# Changing a nanobody against a bacterial CheW-like protein

The target is a bacterial CheW-like domain-containing protein: MSQNENTAEDPMLQWVTYQLEDEFYGINVMQVQEVLRLMEIAPVPGAPSYVLGIINVRGNVVTVIDTRARFGLSTKEPDESSRIVIVEVSGHVIGMLVDSVAEVVYLRQSEIDTAPNISDDSSRFIQGVCNREKYLLILVDVNKLLNDEEISDINEL

The starting nanobody, numbered sequentially along its chain, is: EVQLVESGGGLVQAGGSLGLSCSASGLTSRINAMGWYRQAPGKQREFVARIGLAGIPDYADTVKGRFTISRDNAKNTVYLQMNSLKPEDTAVYYCSSRTFSDVEYWGQGTLVTVSS

Predicted complex (target, then binder):
């Protein structure tokens, strides 16, 4: 039995949880700048298919992506539960349209299991999973959500 | 359900400083933003400051540079440090919280009186 005196070896991190279809996902709170209610998204002609358009957040233009489309899920018409999660991705600010945002959860590193080895593109941004009492929480690294080419494409809008 | 309790109000002379705090209880994991509004006698309630989970603040123009909002997520508490107070800052200050479901909760308010 290890007598480890370092209480910081199993740090507790905070995760904003959101839903797409029947699945629950988490983003580290430090990467989430704010969570906005649905607002009019101005479409941008010629934008990539996963880009819904732009919004104005206190004078700043923010590109909003269709998170369902990015995750390979069927798109749906936004409703009253929809939220726009404003995140920083590799130094760029983008909005993620999601079905809903539920709560902040606290997880110790020891509660996070290694994601299954999945070879498709949709799994590359998954950094871990956590079994909750009623659902599986899929932890997402937003820095891996878009590749360098996609970030460049969004920046040219 | 979220309950909010403010504290720290009182009487202060113009040019002085005062700190307010607001503690949230109940379903606090669902809180998105926390903030402060104020209502002077005979006036409508007005926005003062708001702060999100990442600690990025937003201020009304009338208080920028004088007021500082901060938040302790672990304690579910929001603070408002008010400096360089003016008689025009006299009001009942209300703590607010907005959940991820866009439901707003309010405290009972705390009176701040700034005398000249």

All structures and effects on binding here are a prediction model's best estimates, not laboratory measurements.

1. Q: What does Ala54Leu, in the binder's CDR2, do? A: It is predicted to weaken binding greatly and is dropped. Ala54 only grazes target Val29, Val32 and Gln33, whereas leucine rests against the last two. Elsewhere, binder Asp102 gains a salt bridge to target Arg83, and framework Asn73 loses its backbone hydrogen bond to target Tyr106. The added contact does not pay, perhaps because a bulky side chain keeps the loop from settling.

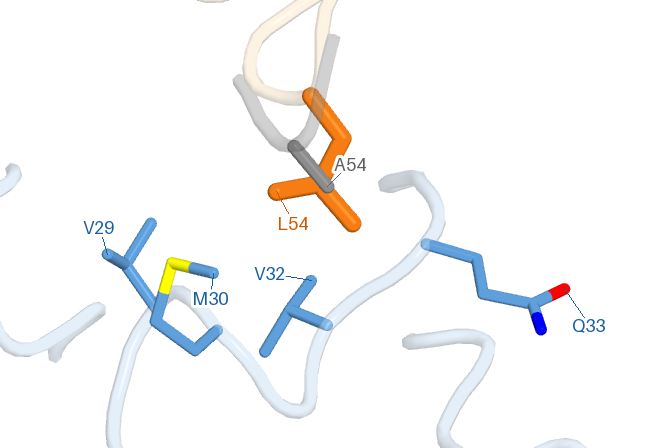
Ala54Leu, with the old side chain in gray, the new one in orange, and target Val29, Met30, Val32 and Gln33 in blue. Only one of the repeated predictions is pictured each time, with dashes for its possible hydrogen bonds; some don't hold up in repeat predictions, and the text doesn't count them.

2. Q: How does Asn32Ile in CDR1 fare? A: It scores far below the parent sequence, so Asn32 stays. The asparagine hydrogen-bonds to the backbone of target Val35, which isoleucine's hydrocarbon side chain cannot do. The variant has no reliably predicted placement on the target, suggesting that this bond helps anchor the binder.

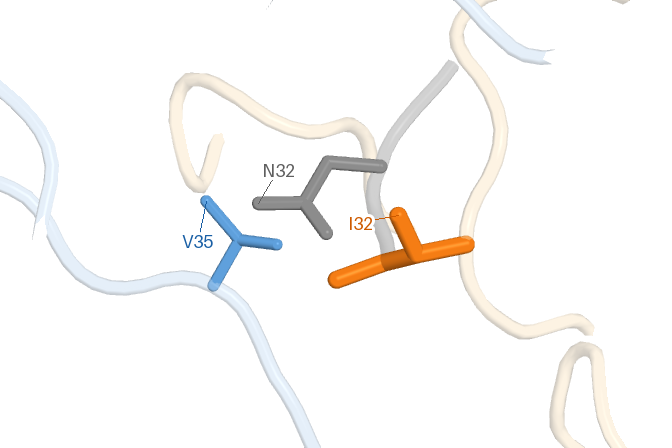
Asn32Ile beside target Val35.

3. Q: What happens with Ala54Ser in CDR2? A: The change is predicted to strengthen binding and joins the parent sequence. Where alanine makes only glancing contact, serine lies against target Met30 and hydrogen-bonds to the backbone of target Val32. Its hydroxyl probably suits this spot by satisfying an exposed backbone group while adding little bulk.

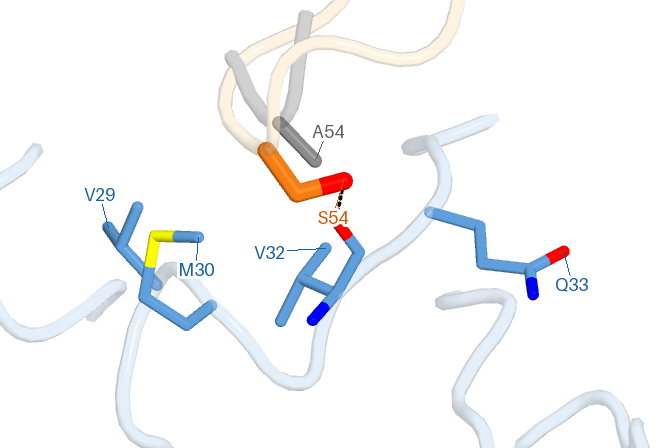
Ala54Ser among target Val29, Met30, Val32 and Gln33.

4. Q: What about Phe100Lys and Asp102Thr together in CDR3? A: The pair is expected to reduce affinity sharply and is discarded. In the parent sequence, Phe100 contacts target Val35, Val101, Glu103 and Val104, and its backbone hydrogen-bonds to target Arg83. Binder Asp102 forms a salt bridge with target Arg37. Lysine brings charge to a largely greasy patch, and threonine removes the charge facing the arginine. The variant cannot be placed with confidence, and either change could be responsible.

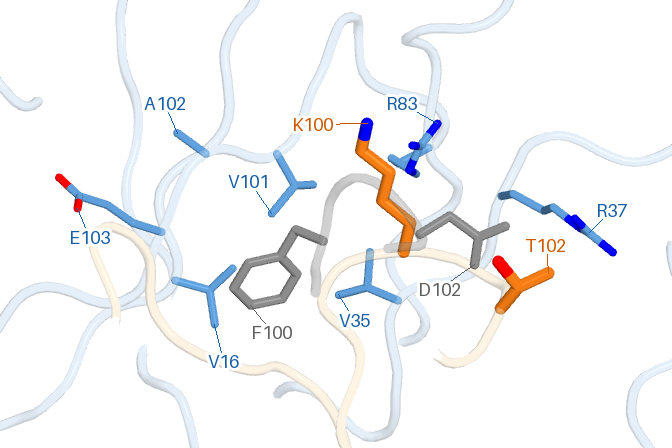
Phe100Lys and Asp102Thr laid onto the parent sequence's pose, near target Val35, Arg37, Arg83 and Val101.

5. Q: How does Ser54Gly in CDR2 compare? A: It is expected to enhance affinity and is carried forward. Serine's contacts with target Met30 and Val32 give way to a hydrogen bond between the backbones of Gly54 and target Gln33. Flexible and without a side chain, glycine plausibly lets the loop come close enough for the main chains to pair.

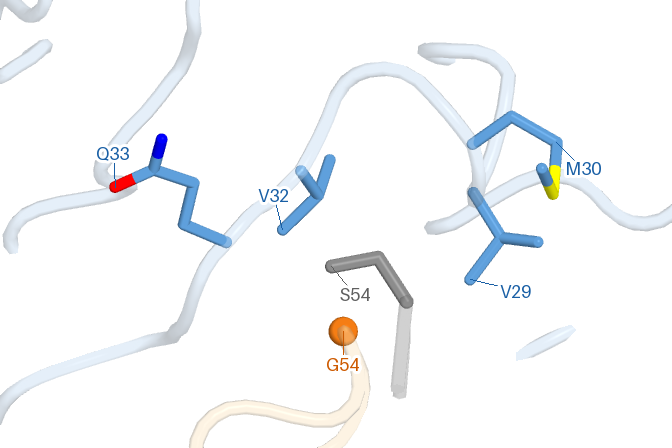
Ser54Gly beside target Val29, Met30, Val32 and Gln33.

6. Q: What does Phe100Leu do in CDR3? A: It is predicted to be strongly deleterious, so Phe100 remains. Leucine keeps the contacts with target Val35, Val101 and Glu103 and the backbone bond to Arg83, but misses Val104. The binder shifts and loses the bond from its Gly54 to target Gln33, although its Asn73 gains a hydrogen bond to target Gln14 and its Asp102 settles against target Arg37. Being hydrophobic seems insufficient here without the ring's reach.

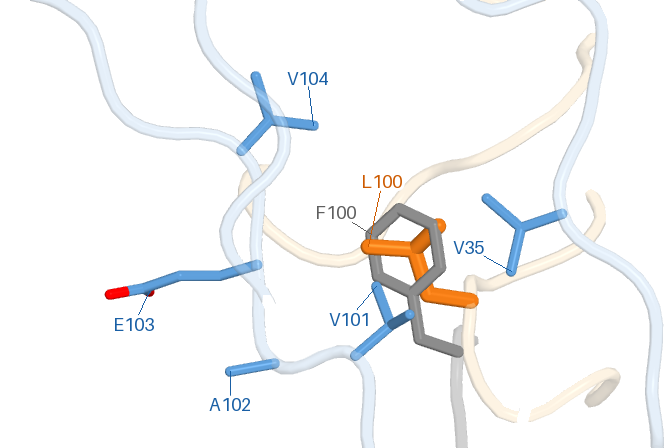
Phe100Leu with target Val35, Val101, Glu103 and Val104.

7. Q: What is the effect of Gly54Phe in CDR2? A: The variant scores far below the parent sequence and is set aside. Glycine bonds to the backbone of target Gln33, while with phenylalanine no dependable arrangement emerges. As with leucine at this position, bulk probably obstructs the loop's close approach.

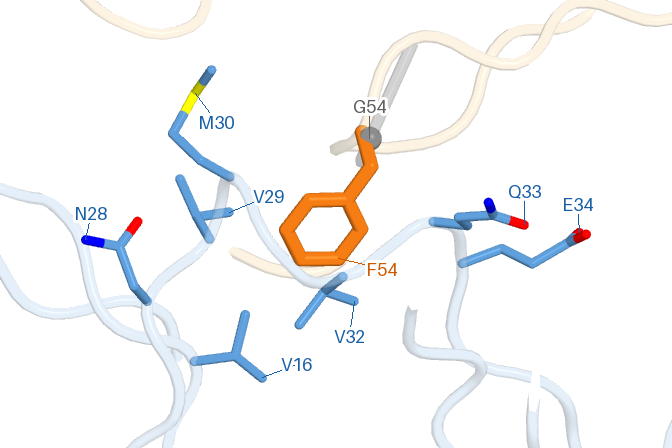
Gly54Phe laid onto the parent sequence's pose, near target Val29, Met30, Val32 and Gln33.

8. Q: How do Arg30Ile in CDR1 and Ile56Val in CDR2 fare together? A: They are predicted to weaken binding greatly, and neither is kept. Binder Arg30 only brushes target Ala102 and Glu103, while Ile56 leans on target Gln33. One change removes a charge, the other trims a carbon, and the variant's position becomes uncertain. These modest contacts do not explain so large a drop.

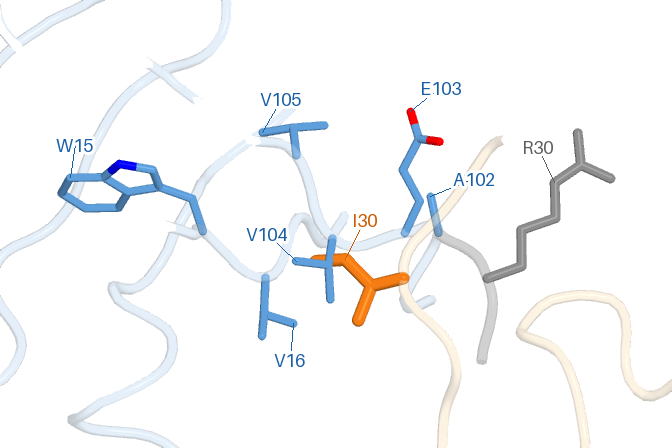
Arg30Ile laid onto the parent sequence's pose, near target Ala102, Glu103 and Val104.

9. Q: What comes of pairing Leu53Phe with Gly54Thr in CDR2? A: A large reduction in affinity is expected, and the parent sequence stands. Leu53 sits against target Val29 and Val104, next to the backbone bond from Gly54 to target Gln33. The variant yields no trustworthy binding geometry. Branched threonine may crowd position 54, but its effect cannot be separated from that of the new ring.

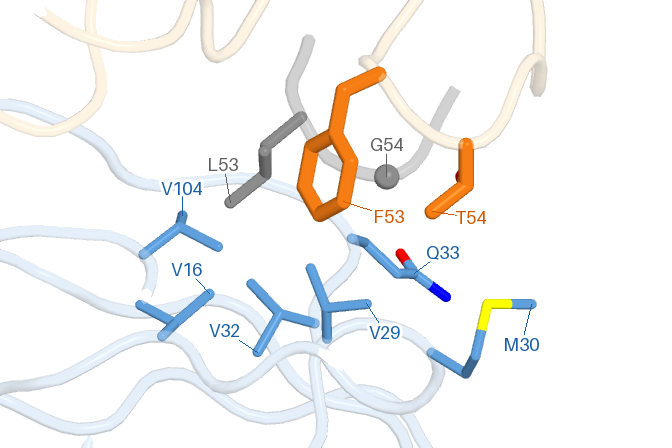
Leu53Phe and Gly54Thr with target Val29, Gln33 and Val104.

10. Q: What do Ala33Val in CDR1 and Leu53Tyr in CDR2 do together? A: They score above the parent sequence, and both are adopted. Ala33 has no consistent contact, whereas valine reaches target Glu34. Tyr53 keeps leucine's contact with target Val29, leaves Val104 and adds a backbone-to-backbone hydrogen bond with Gln33. The binder also shifts. Its Thr28 gains two hydrogen bonds to target Tyr106, its Ser29 trades bonds to target Glu103 and Val104 for packing against Val104, and its Ile56 stops resting on target Gln33. The extra backbone pairing and packing may explain the gain, but neither change can be credited alone.

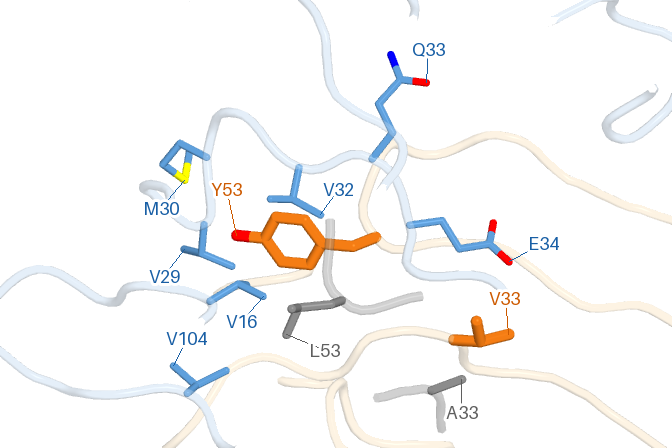
Leu53Tyr and Ala33Val with target Val29, Gln33, Glu34 and Val104.

11. Q: How does Ser101Tyr in CDR3 turn out? A: It is predicted to be strongly deleterious and is dropped. Serine nestles against target Ala102, but tyrosine merely skims Val101 and Ala102. Target Tyr106 also loses a hydrogen bond from binder Thr28, along with packing and a backbone bond from binder Ser29. A poorly accommodated ring in CDR3 may thus disturb CDR1.

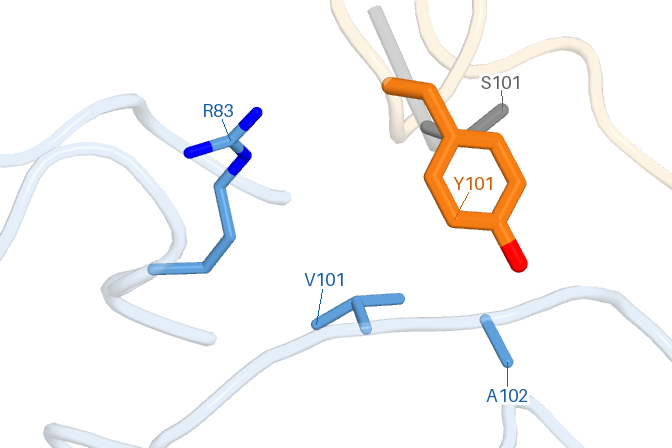
Ser101Tyr near target Arg83, Val101 and Ala102, with the old binder laid onto the new pose.

12. Q: What about Gly52Asp in CDR2 with Arg98Gln in CDR3? A: This pair scores far below the parent sequence and is rejected. Gly52 lies just within reach of target Gln33, Glu34 and Arg58, and binder Arg98 sits near the likewise positive target Arg37. Glutamine should ease that repulsion, but aspartate adds bulk and negative charge near Glu34. With two changes and no reliable structure, blaming the aspartate remains a guess.

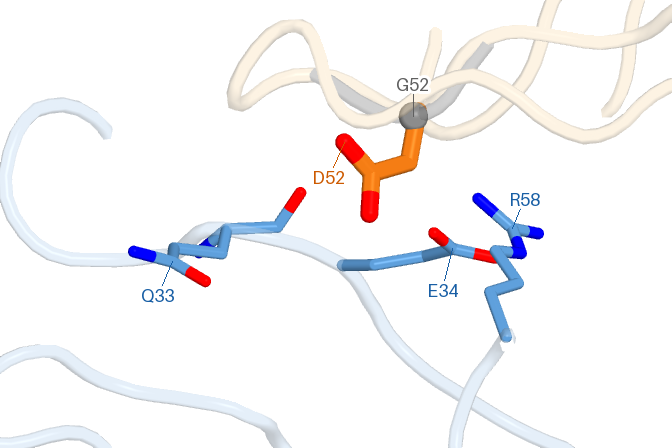
Gly52Asp laid onto the parent sequence's pose, beside target Gln33, Glu34 and Arg58.

13. Q: What does Gly54Ser do now that Tyr53 is its neighbor? A: It is expected to reduce affinity greatly, so Gly54 stays. Serine touches target Gln33 but lacks glycine's backbone bond to it. Binder Ser29 loses its packing against target Tyr106, while Asp102 gains packing against target Arg37. Although serine outscores alanine in trial 3, direct backbone pairing appears more valuable than anything its side chain offers.

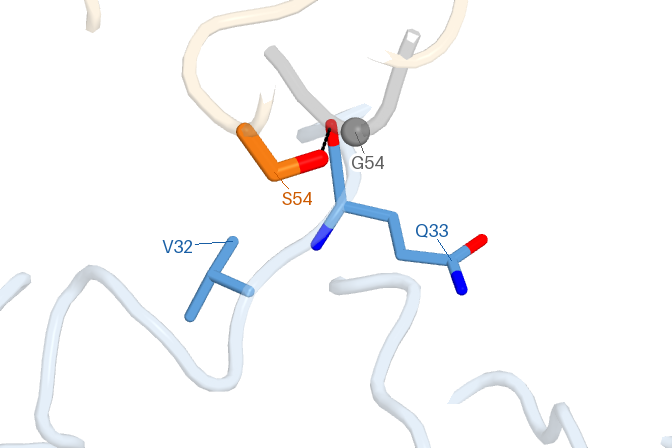
Gly54Ser beside target Val32 and Gln33.

14. Q: How does Gly52Thr in CDR2 fare? A: It is predicted to weaken binding and is not kept. Threonine presses against target Glu34, which glycine hardly reaches, but binder Val33 loses its own contact there. Binder Arg50 is also no longer close to the positive target Arg58, yet that relief is not enough. A side chain at position 52 seems to displace a useful neighbor.

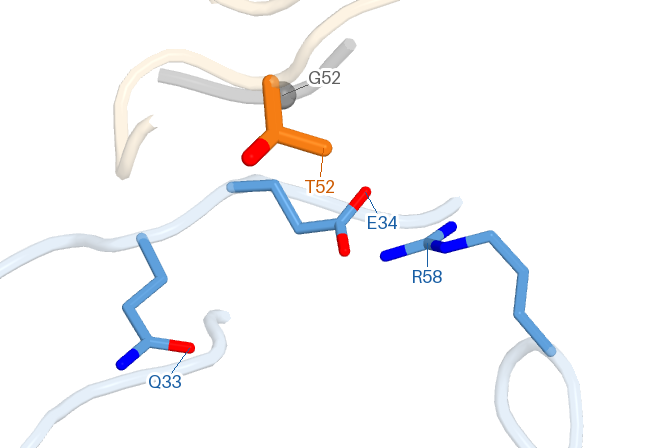
Gly52Thr with target Gln33, Glu34 and Arg58.

15. Q: What follows from Thr28Lys in CDR1 plus Arg98Tyr in CDR3? A: The variant scores below the parent sequence, which is retained. Lysine preserves the backbone bond to target Tyr106 but loses threonine's side-chain bond. Tyr98 removes a positive charge near target Arg37 and scarcely contacts it, while binder Glu104 loses its salt bridge to that arginine. Either lost interaction could outweigh the reduced repulsion.

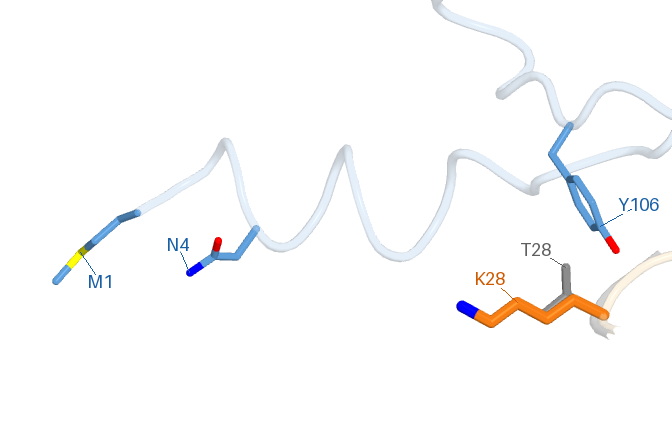
Thr28Lys with target Met1, Asn4 and Tyr106.

16. Q: What happens with Tyr53Leu and Gly54Ala, which restore the starting CDR2? A: They are predicted to weaken binding greatly and are discarded. Both backbone bonds to target Gln33 disappear, leucine contacts target Val104 instead of Val29, and alanine makes only faint contact. The binder shifts, regaining the original contacts of its Ser29 and Ile56 and losing the bonds from its Thr28 to target Tyr106. Binder Val33 alone apparently cannot hold the newer arrangement.

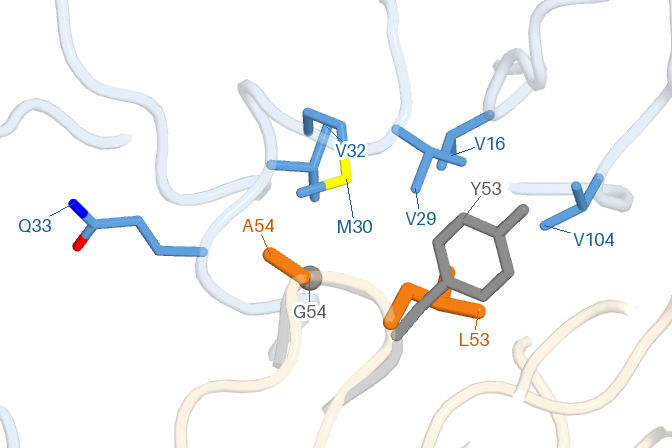
Tyr53Leu and Gly54Ala near target Val29, Gln33 and Val104, with the old binder laid onto the new pose.

17. Q: What is the effect of Phe100Val in CDR3? A: Affinity is expected to fall steeply, so phenylalanine stays. Its ring now lies among target Val16, Val29, Val35 and Val104. Valine is probably too short to span this hydrophobic cluster, and the variant's placement is left unresolved.

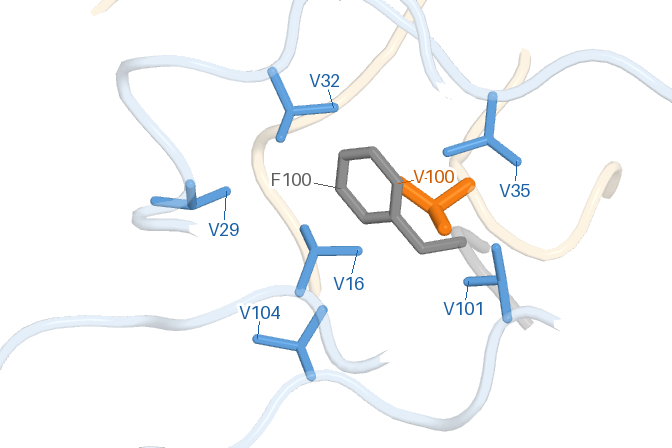
Phe100Val among target Val16, Val29, Val35 and Val104.

18. Q: How does Asp58Arg in the binder's CDR2 compare? A: It scores far below the parent sequence and is dropped. Binder Asp58 rests against target Arg58, which happens to share its number. The variant finds no convincing fit, plausibly because the change sets two long, positive side chains together, with binder Arg50 already nearby.

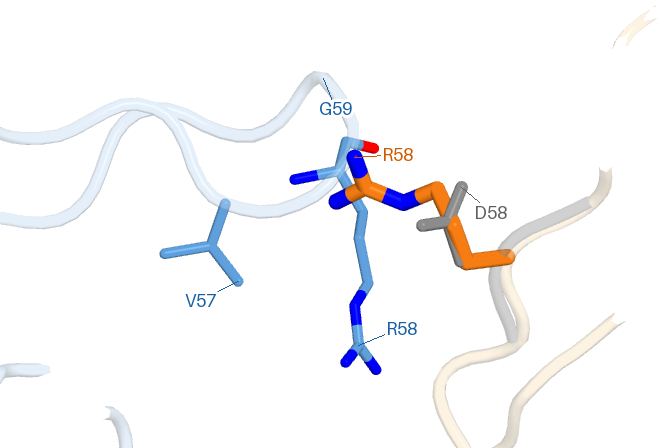
Binder Asp58Arg laid onto the parent sequence's pose, beside target Val57, Arg58 and Gly59.

The best design overall comes from trial 10 and carries Ala33Val, Leu53Tyr and Ala54Gly. It scores far above the starting nanobody, and its interface is predicted with confidence.

Its sequence is: EVQLVESGGGLVQAGGSLGLSCSASGLTSRINVMGWYRQAPGKQREFVARIGYGGIPDYADTVKGRFTISRDNAKNTVYLQMNSLKPEDTAVYYCSSRTFSDVEYWGQGTLVTVSS

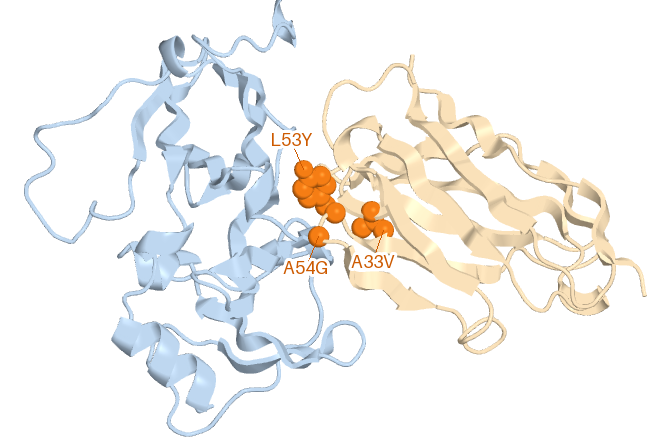
The final complex, with the target in pale blue, the binder in pale orange and the side chains that differ from the start as orange spheres.

What does this target want from a binder? The predictions favor a CDR2 that pairs its backbone with target Gln33, through Tyr53 and Gly54. Glycine does best at position 54, and at position 52 it seems to leave room for binder Val33 to meet target Glu34. Val33 and Tyr53 are supported only as a pair. In CDR3, the predictions favor a large aromatic side chain, Phe100, on the target's valine cluster, with small Ser101 beside it.

Polar contacts surround this modelled core. Binder Asn32 bonds to the backbone of target Val35, and binder Thr28 and Ser29 hold target Tyr106. Acidic residues face the target's arginines: Asp58 meets Arg58, Asp102 bridges Arg37 and Arg83, and Glu104 also bridges Arg37.

The predictions argue against bulk at binder positions 52, 54 and 101, smaller aliphatic residues at 100, losing the hydrogen-bonding side chain at 32, and positive charge at 58.